The target is a helix-turn-helix transcriptional regulator from Herbaspirillum, or possibly one domain of it. The site is a patch of helices and neighbouring loops, approached here by an antibody Fv. The structures are modelled rather than measured, so read every effect on binding as a prediction.

Target sequence: MPLRPAIAVDPRYRALDAEQEKMVLDYIEAHLQDNIMVATLAMMCQLSSSCFSRVFKASTGYTLCQWMLRQRLARARTLLADPRLSVVDVAVAVGFHDQSHFLRQFKRVAGMTVQEWRQRAAA

Starting design: VH: EVQLVQSGAEVKKPGASVKVSCKASGYISTDLVIHWVRQAPGQGLEWIGGILMANGFTIYRRKFQGRVTMTADTSTSTVYMELSSLRSEDTAVYYCARTDKYELDYWGQGTLVTVSS VL: DVQVTQSPSSLSASVGDRVTITCRSSQSIEDDKRVHQFSWYLHKPGKAPQLLIYEDSNRFSGVPDRFSGSGSGTDFTLTISSLQPEDFATYYCMQKGDKNRTFGQGTKVEIK

Structure prediction before any mutation:
């Protein structure tokens, strides 16, 4: 799980309360392989889409898109420990439709290639 | 012009189900939520739940969880509310209403559902 | 669940009177969120409800300026500054909560 920025909360907006946050983050985790509409999460919280986006960023420090990407890559790192899963299998399982895009984002966020990650996990 | 048009009145026996439709016309956005609100005779308004038109995501008031199902047909801009295991206390006028930018700003004409033995 | 208590349940008034209707929420809205939570509706027999006020105090399009909404915390008020013949109806407030939308019981405004 990525660390949340401790000081990135926008002081103009309150964070999601603990129950709302759990509900939203659990939904995101359960649907990581899918395209999630902001409107769906907003509806869960009884907020407008624009209000939700601001409150979500205040709570997590990330936009929904950034949060999704980071969570998908965190799950990918776990799945890559299983040598029976191909890189394509992992990319699809975490919601990427293009292996090249997956590899670029993985390297950018993890700071190393998928191959380097697998080698470290095997040690 | 925004309009919500509902299906006609229904008479049902206890234990049956009813399915009410609500067709939206006029401006429709990806944020459109259709809500259902009912009013029993001599009672106030009661919110049942809502459905996001774009993808069919639903929220239901806990009281109705398990008895209500809402679905959306985006090709016709129509939502459906089905209420099962009907009881006499489910006799009411059922309204659909939308939220998009404002609160429940446009309402359907209402559908009377009568549950009698 | 949030409960919304609306008062009075009914009132009698004459054309020209100032009318005030109050809703009280069992749960404070000033709980650290910057989201307006109350709306007000007019409902006449045989017609669909009509939105009057959204986000506590904003008049919906076409609503006469004699209608105003105000309030904070748990107490919210609809005021009709000079009652007109077309204003005799039942009025509902509605609170948008975390998981629910809750209407008050309604206030029937009748001609004296």
């Amino acid at each position: 799980m990525p660390l949340r920025p401790a000081i990135a909360v926008d002081p103009r907006y309150r964070a999601l309360d603990a129950e709302q946050e759990k509900m939203v983050l659990d939904y995101i985790e359960a649907h990581l392989q899918d395209n999630i509409m902001v409107a769906t999460l907003a509806m869960m919280c009884q907020l407008s889409s624009s209000c939700f986006s601001r409150v979500f960023k205040a709570s997590t420090g990330y936009t929904l898109c950034q949060w999704m990407l980071r969570q998908r890559l965190a799950r990918a790192r776990t799945l890559l420990a299983d040598p029976r899963l191909s890189v394509v299998d992992v990319a699809v399982a975490v919601g990427f439709h293009d292996q090249s895009h997956f590899l670029r984002q993985f390297k950018r966020v993890a700071g190393m290639t998928v191959q380097e990650w697998r080698q470290r996990a095997a040690a | 012009e925004v309009q919500l048009v509902q299906s006609g009145a229904e008479v049902k026996k206890p234990g049956a189900s009813v399915k009410v439709s609500c067709k939206a016309s006029g401006y429709i956005s990806t944020d459109l939520v259709i809500h259902w609100v009912r009013q029993a005779p001599g009672q106030g308004l009661e919110w049942i739940g809502g459905i996001l038109m774009a993808n069919g995501f639903t929220i239901y008031r806990r009281k109705f969880q398990g008895r209500v199902t809402m679905t959306a047909d985006t090709s016709t801009s129509t939502v459906y509310m089905e209420l099962s295991s009907l009881r006499s206390e489910d006799t009411a006028v059922y309204y659909c209403a939308r939220t998009d930018k404002y609160e429940l700003d446009y309402w359907g004409q209402g559908t009377l559902v009568t549950v009698s033995s | 669940d949030v409960q919304v208590t609306q008062s009075p349940s009914s009132l009698s008034a004459s054309v020209g009177d100032r009318v005030t209707i109050t809703c009280r929420s069992s749960q404070s809205i000033e709980d650290d969120k910057r989201v307006h939570q109350f709306s007000w509706y007019l409902h006449k027999p045989g017609k669909a409800p009509q939105l009057l006020i959204y986000e506590d105090s904003n008049r919906f399009s076409g609503v006469p300026d004699r209608f105003s909404g105000s309030g904070s915390g748990t107490d919210f008020t609809l005021t009709i500054s000079s009652l007109q013949p077309e204003d005799f109806a039942t009025y509902y407030c509605m609170q948008k909560g975390d998981k629910n939308r809750t209407f008050g019981q309604g206030t029937k405004v009748e001609i004296k």

Numbering is sequential along each chain. Binder residues carry VH or VL; all others are the target's. At the start, VH meets M37, A39, T40, M43, M44 and S49, while VL meets R14, D17, E19, Q20 and Q46. Each trial modifies the current lead, initially the starting design, and only improvements are carried forward.

Trial 1 combines VH F57S, VL G97A and VL D98Y. The phenylalanine rests on T40 and M44, the glycine grazes Q46, and the aspartate sits near the similarly charged D17. Do these mutations improve recognition?

Prediction: No, recognition worsens greatly, and no reliable pose emerges. Losing the ring's packing may contribute, but the three effects cannot be separated.

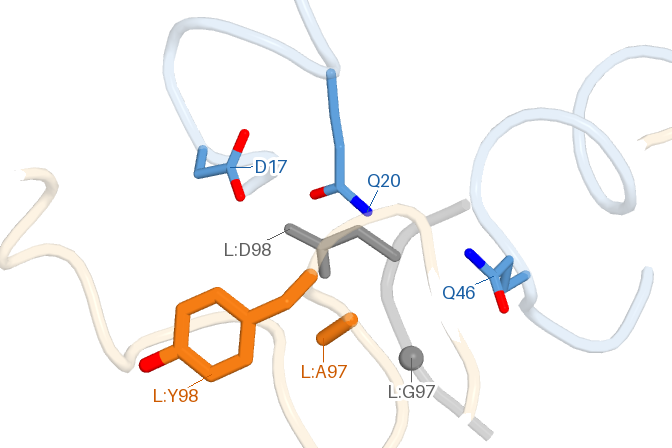
VL D98Y and VL G97A near D17, Q20 and Q46, with old side chains gray, new ones orange and target residues blue. The close-ups each come from a single predicted structure, whose polar contacts are dashed; the text counts only contacts that most of the models share.

Trial 2 joins VH F57S to VH L52I and VL K99Q. The leucine lies against A39 and T40, and the lysine forms a salt bridge with E19. For binding, is this an upgrade or a downgrade?

Prediction: A large downgrade, with the pose uncertain. Isoleucine branches closer to the backbone than leucine, so two packing surfaces may be disturbed together.

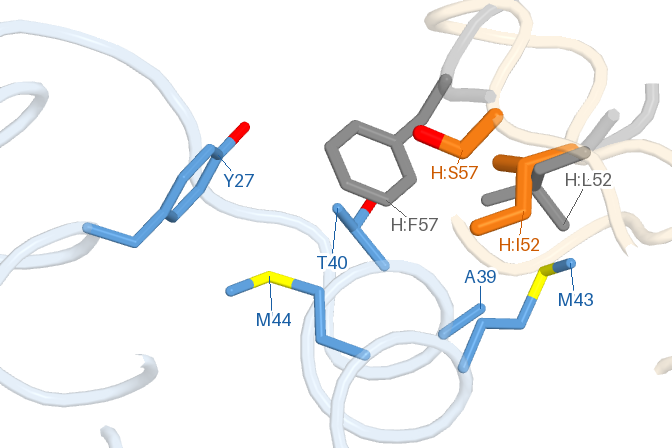
VH L52I and VH F57S beside A39, T40 and M44.

Trial 3 makes VH I51M, VH N55D and VL K33R. The isoleucine brushes M43, the asparagine touches M37 and hydrogen-bonds to T40, and the lysine bonds with D17 and Q20. Does this variant hold on more tightly?

Prediction: Seemingly not; its grip loosens, and its placement is unclear. A charge beside the nonpolar M37 is one possible cost.

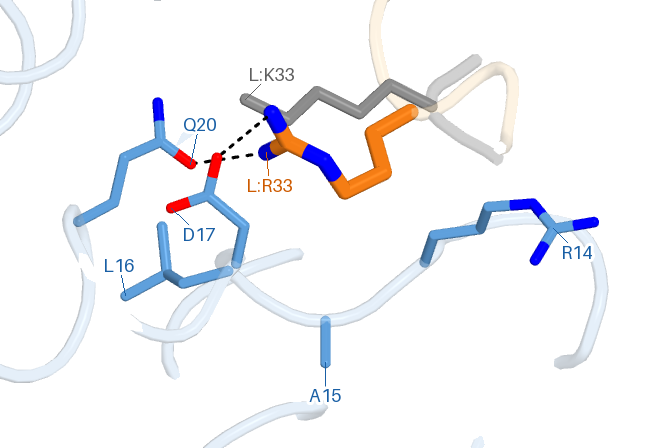
VL K33R near R14, D17 and Q20.

Trial 4 brings VH L52Y over A39 and T40, along with VL R34D and VL V35I. The arginine skims R12, and the valine has no lasting contact. Is the target recognized better?

Prediction: No, much less well, with no dependable pose. Tyrosine may be too bulky for the leucine's place, though the charge reversal could also matter.

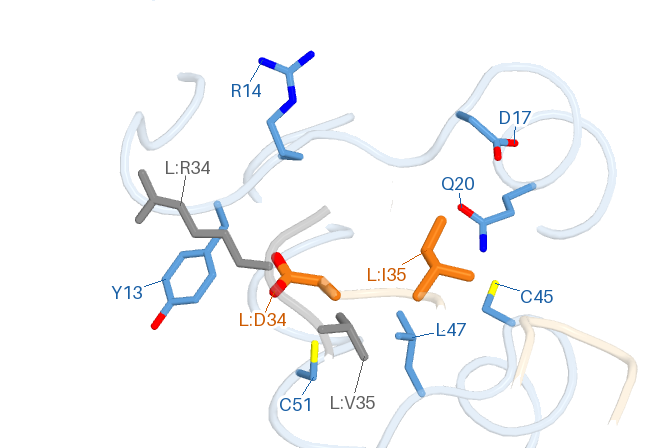
VL R34D and VL V35I overlaid on the earlier pose, near R14, D17 and L47.

Trial 5 tests VH F57N, VH I59F and VL G97S. The original residues respectively cover T40 and M44, lean on M43, and graze Q46. Is binding upgraded or downgraded?

Prediction: Sharply downgraded, and the complex is unresolved. Both VH mutations alter side chains facing methionines, which plausibly spoils a nonpolar fit.

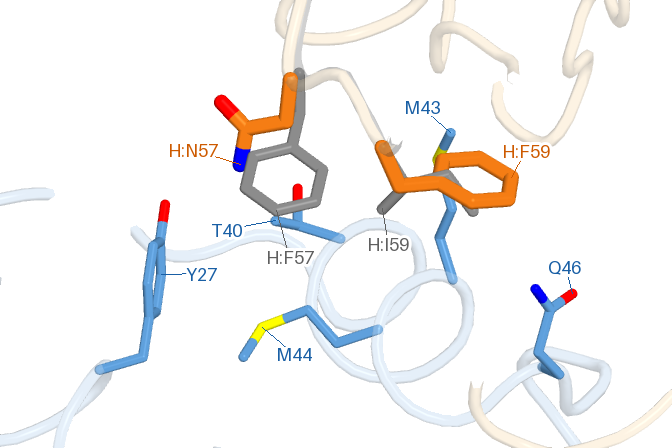
VH F57N and VH I59F overlaid on the earlier pose, near T40, M43 and M44.

Trial 6 pairs VH I51L, at the fringe of M43, with VH L52K, where leucine meets A39 and T40. Does the grip tighten?

Prediction: Seemingly not; it loosens greatly, leaving no trustworthy pose. Burying lysine's charge against alanine and threonine would probably be costly.

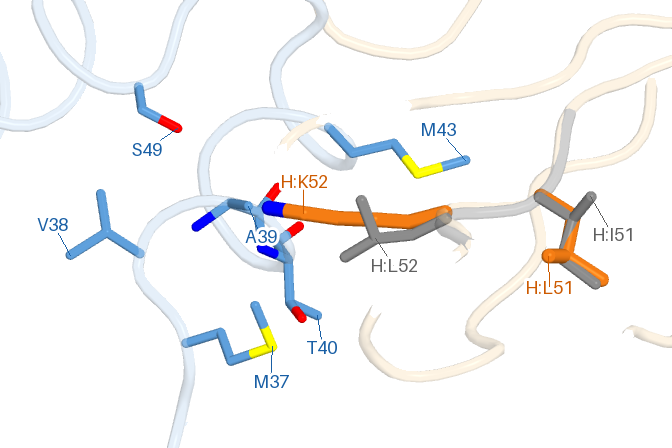
VH L52K and VH I51L overlaid on the earlier pose, near A39, T40 and M43.

Trial 7 combines VL V35I and VL G97S. The valine makes no consistent contact, and the glycine only just reaches Q46. Does this pair confer improved recognition?

Prediction: Yes, recognition improves, and this becomes the current lead. VL I35 now rests against R12, while VL S97 still only brushes Q46. Isoleucine's extra carbon may supply useful reach, although neither mutation is tested alone. Both appear in earlier losing combinations, so a poor result need not condemn every mutation involved.

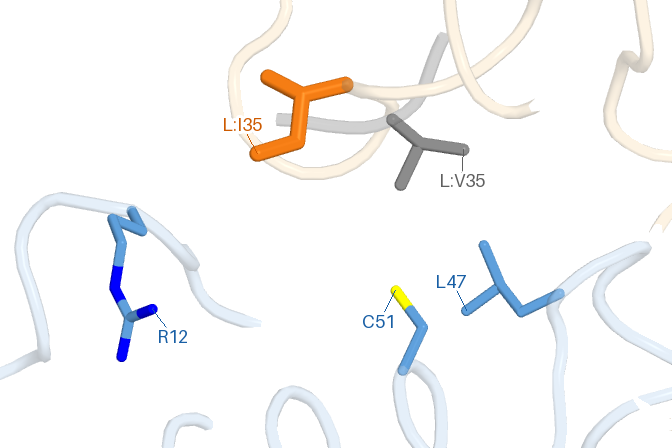
VL V35I with R12, L47 and C51.

Trial 8 introduces VH T58W and VH I59V. The threonine hardly meets M43, whereas the isoleucine presses against it. An upgrade or a downgrade for binding?

Prediction: A steep downgrade, without a settled pose. Valine may cover M43 less well, or tryptophan may crowd the loop.

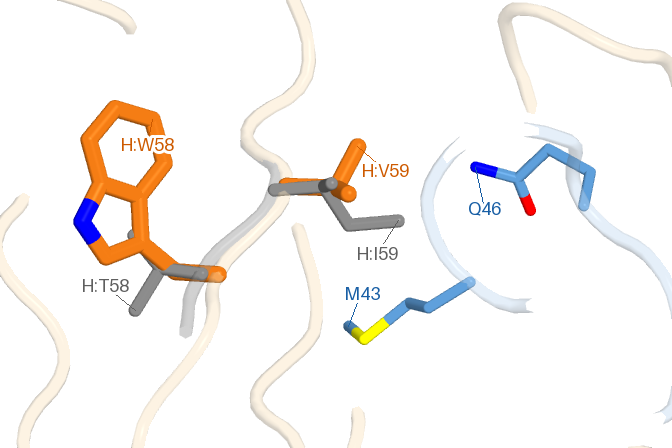
VH I59V and VH T58W near M43 and Q46.

Trial 9 makes VH D31G, VH L52M and VH I59F. The aspartate touches A39 and hydrogen-bonds to S49; the other two cover A39, T40 and M43. Is the target held more tightly?

Prediction: Seemingly not; the hold is far weaker and the pose doubtful. Glycine cannot offer a side-chain hydrogen bond, and the other replacements, though hydrophobic, may have unsuitable shapes.

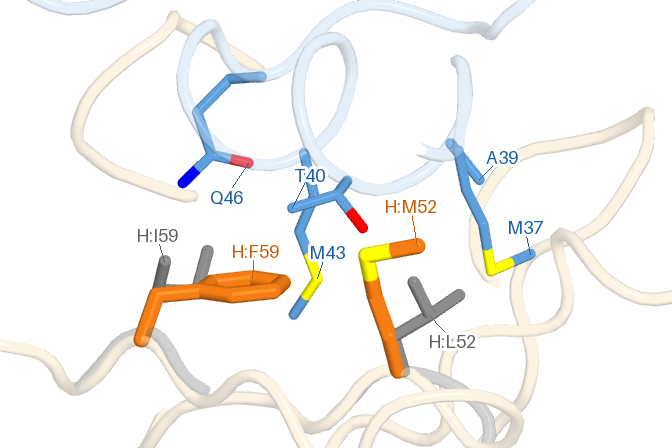
VH L52M and VH I59F overlaid on the earlier pose, near A39, T40 and M43.

Trial 10 pairs VH F57R with VL K96D. In the current lead, the phenylalanine spans T40, M43 and M44, and the lysine lies along Q46. Does recognition improve?

Prediction: No, it falls sharply, with no clear pose. Arginine probably suits the methionines poorly, and aspartate lacks lysine's reach.

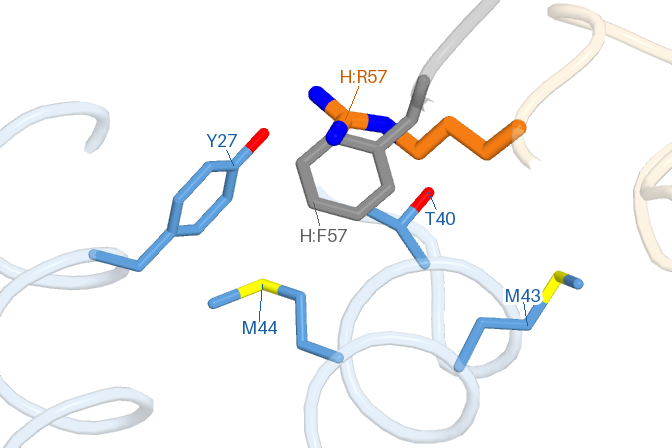
VH F57R with Y27, T40, M43 and M44.

Trial 11 combines VH G50L, VL R34Y and VL R101F. The glycine skims M43, VL R34 has no regular partner, and VL R101 hydrogen-bonds to Q46. Is this a step up or down for binding?

Prediction: A long step down, with uncertain placement. Phenylalanine cannot keep that hydrogen bond, and leucine may not fit where glycine sits.

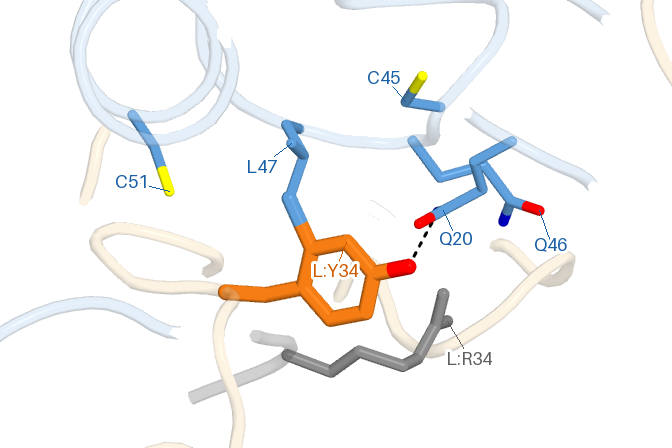
VL R34Y near Q20, C45, Q46 and L47.

Trial 12 tries VH F57V and VL K96Q, again replacing the ring over T40, M43 and M44 and the lysine beside Q46. Does this variant grip more firmly?

Prediction: Seemingly not; its grip slackens greatly, and no convincing pose appears. Hydrophobicity without the ring's breadth may be insufficient, though the glutamine could share the blame.

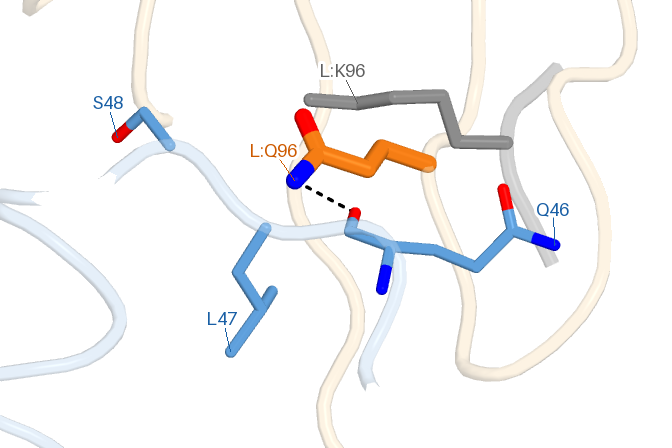
VL K96Q beside Q46, L47 and S48.

Trial 13 makes VH D31T, VL D32G and VL K99M. The first aspartate meets A39 and S49, the second forms a salt bridge with R14, and the lysine now only grazes E19 and Q46. Is recognition any better?

Prediction: No, it is far worse. The pose shifts, with VL M99 reaching M23 and VH F57 gaining Y27. However, VH T31 scarcely touches A39 and S49, and VL G32 has no stable contact. The lost polar bonds plausibly outweigh the new packing.

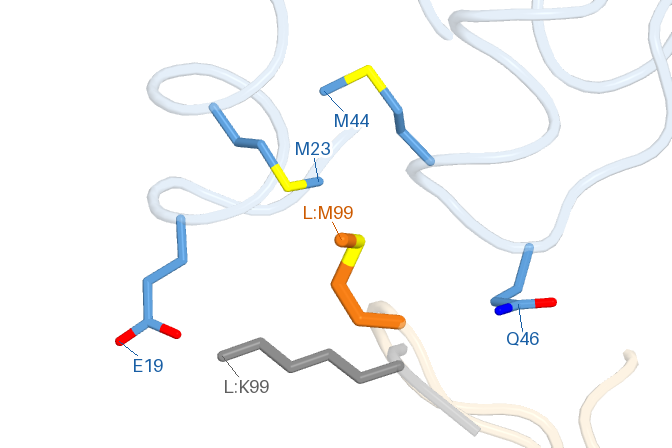
VL K99M with E19, M23, M44 and Q46.

Trial 14 combines VH Y102T, VL D98L and VL K99M. The tyrosine has no persistent contact, the aspartate sits near the acidic D17 and E19, and the lysine brushes E19 and Q46. For binding, an upgrade or a downgrade?

Prediction: A large upgrade, and all three mutations enter the current lead. VL L98 nestles against E19, Q20, M23 and C45. VL M99 contacts M23 and M44, with a backbone-to-backbone hydrogen bond to M44. VL K96 gains a hydrogen bond to the Q46 backbone, and VL R101 adds packing against Q46, although VL D32 loses its salt bridge with R14. VH T102 remains unengaged. Exchanging charge repulsion for nonpolar packing is the likely benefit, but no single mutation can claim it.

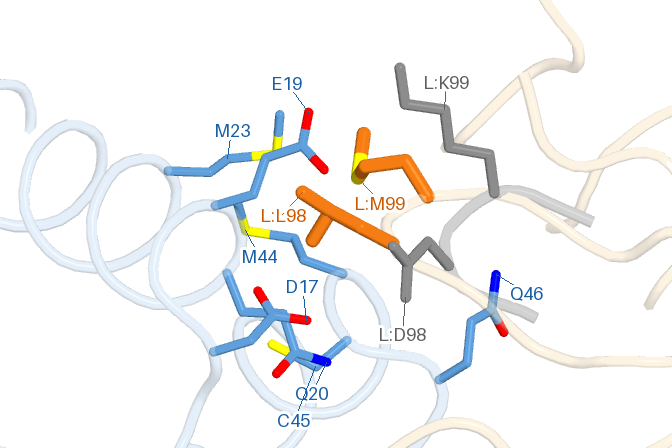
VL D98L and VL K99M among D17, E19, Q20, M23, M44 and C45.

Trial 15 tests VH L52H, VH N55S and VL S97D. The leucine covers A39 and T40, the asparagine touches M37 and hydrogen-bonds to T40, and the serine skims Q46. Does the hold tighten?

Prediction: Seemingly not; it weakens greatly, and the pose is unreliable. Disturbing two partners of T40 together may be responsible.

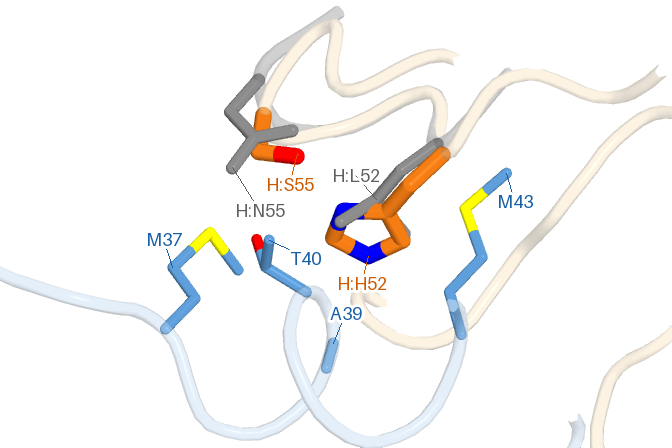
VH L52H and VH N55S overlaid on the earlier pose, near M37, A39 and T40.

Trial 16 pairs VL S97G with VL L98P. The serine lightly touches Q46, while the leucine contacts E19, Q20, M23 and C45. Do these mutations improve recognition?

Prediction: No, recognition worsens greatly. VL G97 still grazes Q46, but VL P98 makes only glancing contact with Q20, M44 and Q46. Lost leucine packing is the likeliest cause, and proline may also distort the loop.

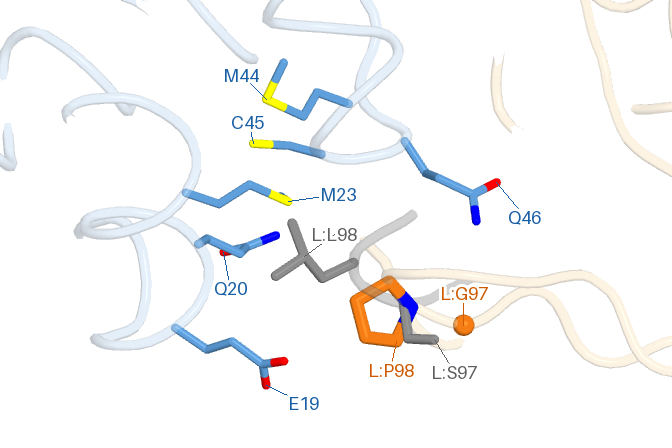
VL L98P and VL S97G near Q20, M23, C45 and Q46.

The best design overall comes from trial 14. It carries VH Y102T, VL V35I, VL G97S, VL D98L and VL K99M, and is predicted to bind far better than the start, with a confidently modelled interface.

Final design: VH: EVQLVQSGAEVKKPGASVKVSCKASGYISTDLVIHWVRQAPGQGLEWIGGILMANGFTIYRRKFQGRVTMTADTSTSTVYMELSSLRSEDTAVYYCARTDKTELDYWGQGTLVTVSS VL: DVQVTQSPSSLSASVGDRVTITCRSSQSIEDDKRIHQFSWYLHKPGKAPQLLIYEDSNRFSGVPDRFSGSGSGTDFTLTISSLQPEDFATYYCMQKSLMNRTFGQGTKVEIK

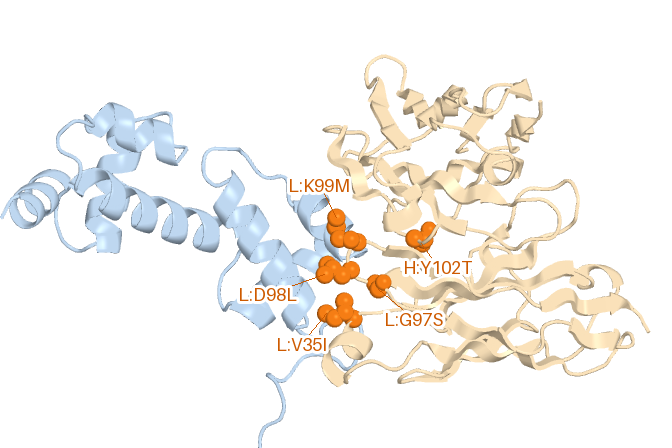
The final complex, with the target pale blue, the binder pale orange and side chains that differ from the start as orange spheres.

So what does this target want from a binder? The predictions favor well-fitted nonpolar side chains over its methionine-rich surface: VH L52 on A39 and T40, aromatic VH F57 on Y27, T40 and M44, VH V33 and VH I59 on M43, VH A54 on M37, and VL L98 and VL M99 around M23. VL I35 ends up against L47.

Around these, they favor hydrogen bonds from VH D31 to S49, VH N55 to T40, and VL K96 and VL R101 to Q46, plus a salt bridge from VL E55 to R12.

They disfavor aspartate or proline at VL position 98, and every tested variant that replaces VH L52, VH F57 or VH I59, even conservatively. Because the mutations always come in groups, these preferences are inferences, but they point toward preserving the VH packing and giving VL nonpolar side chains that reach M23 and M44.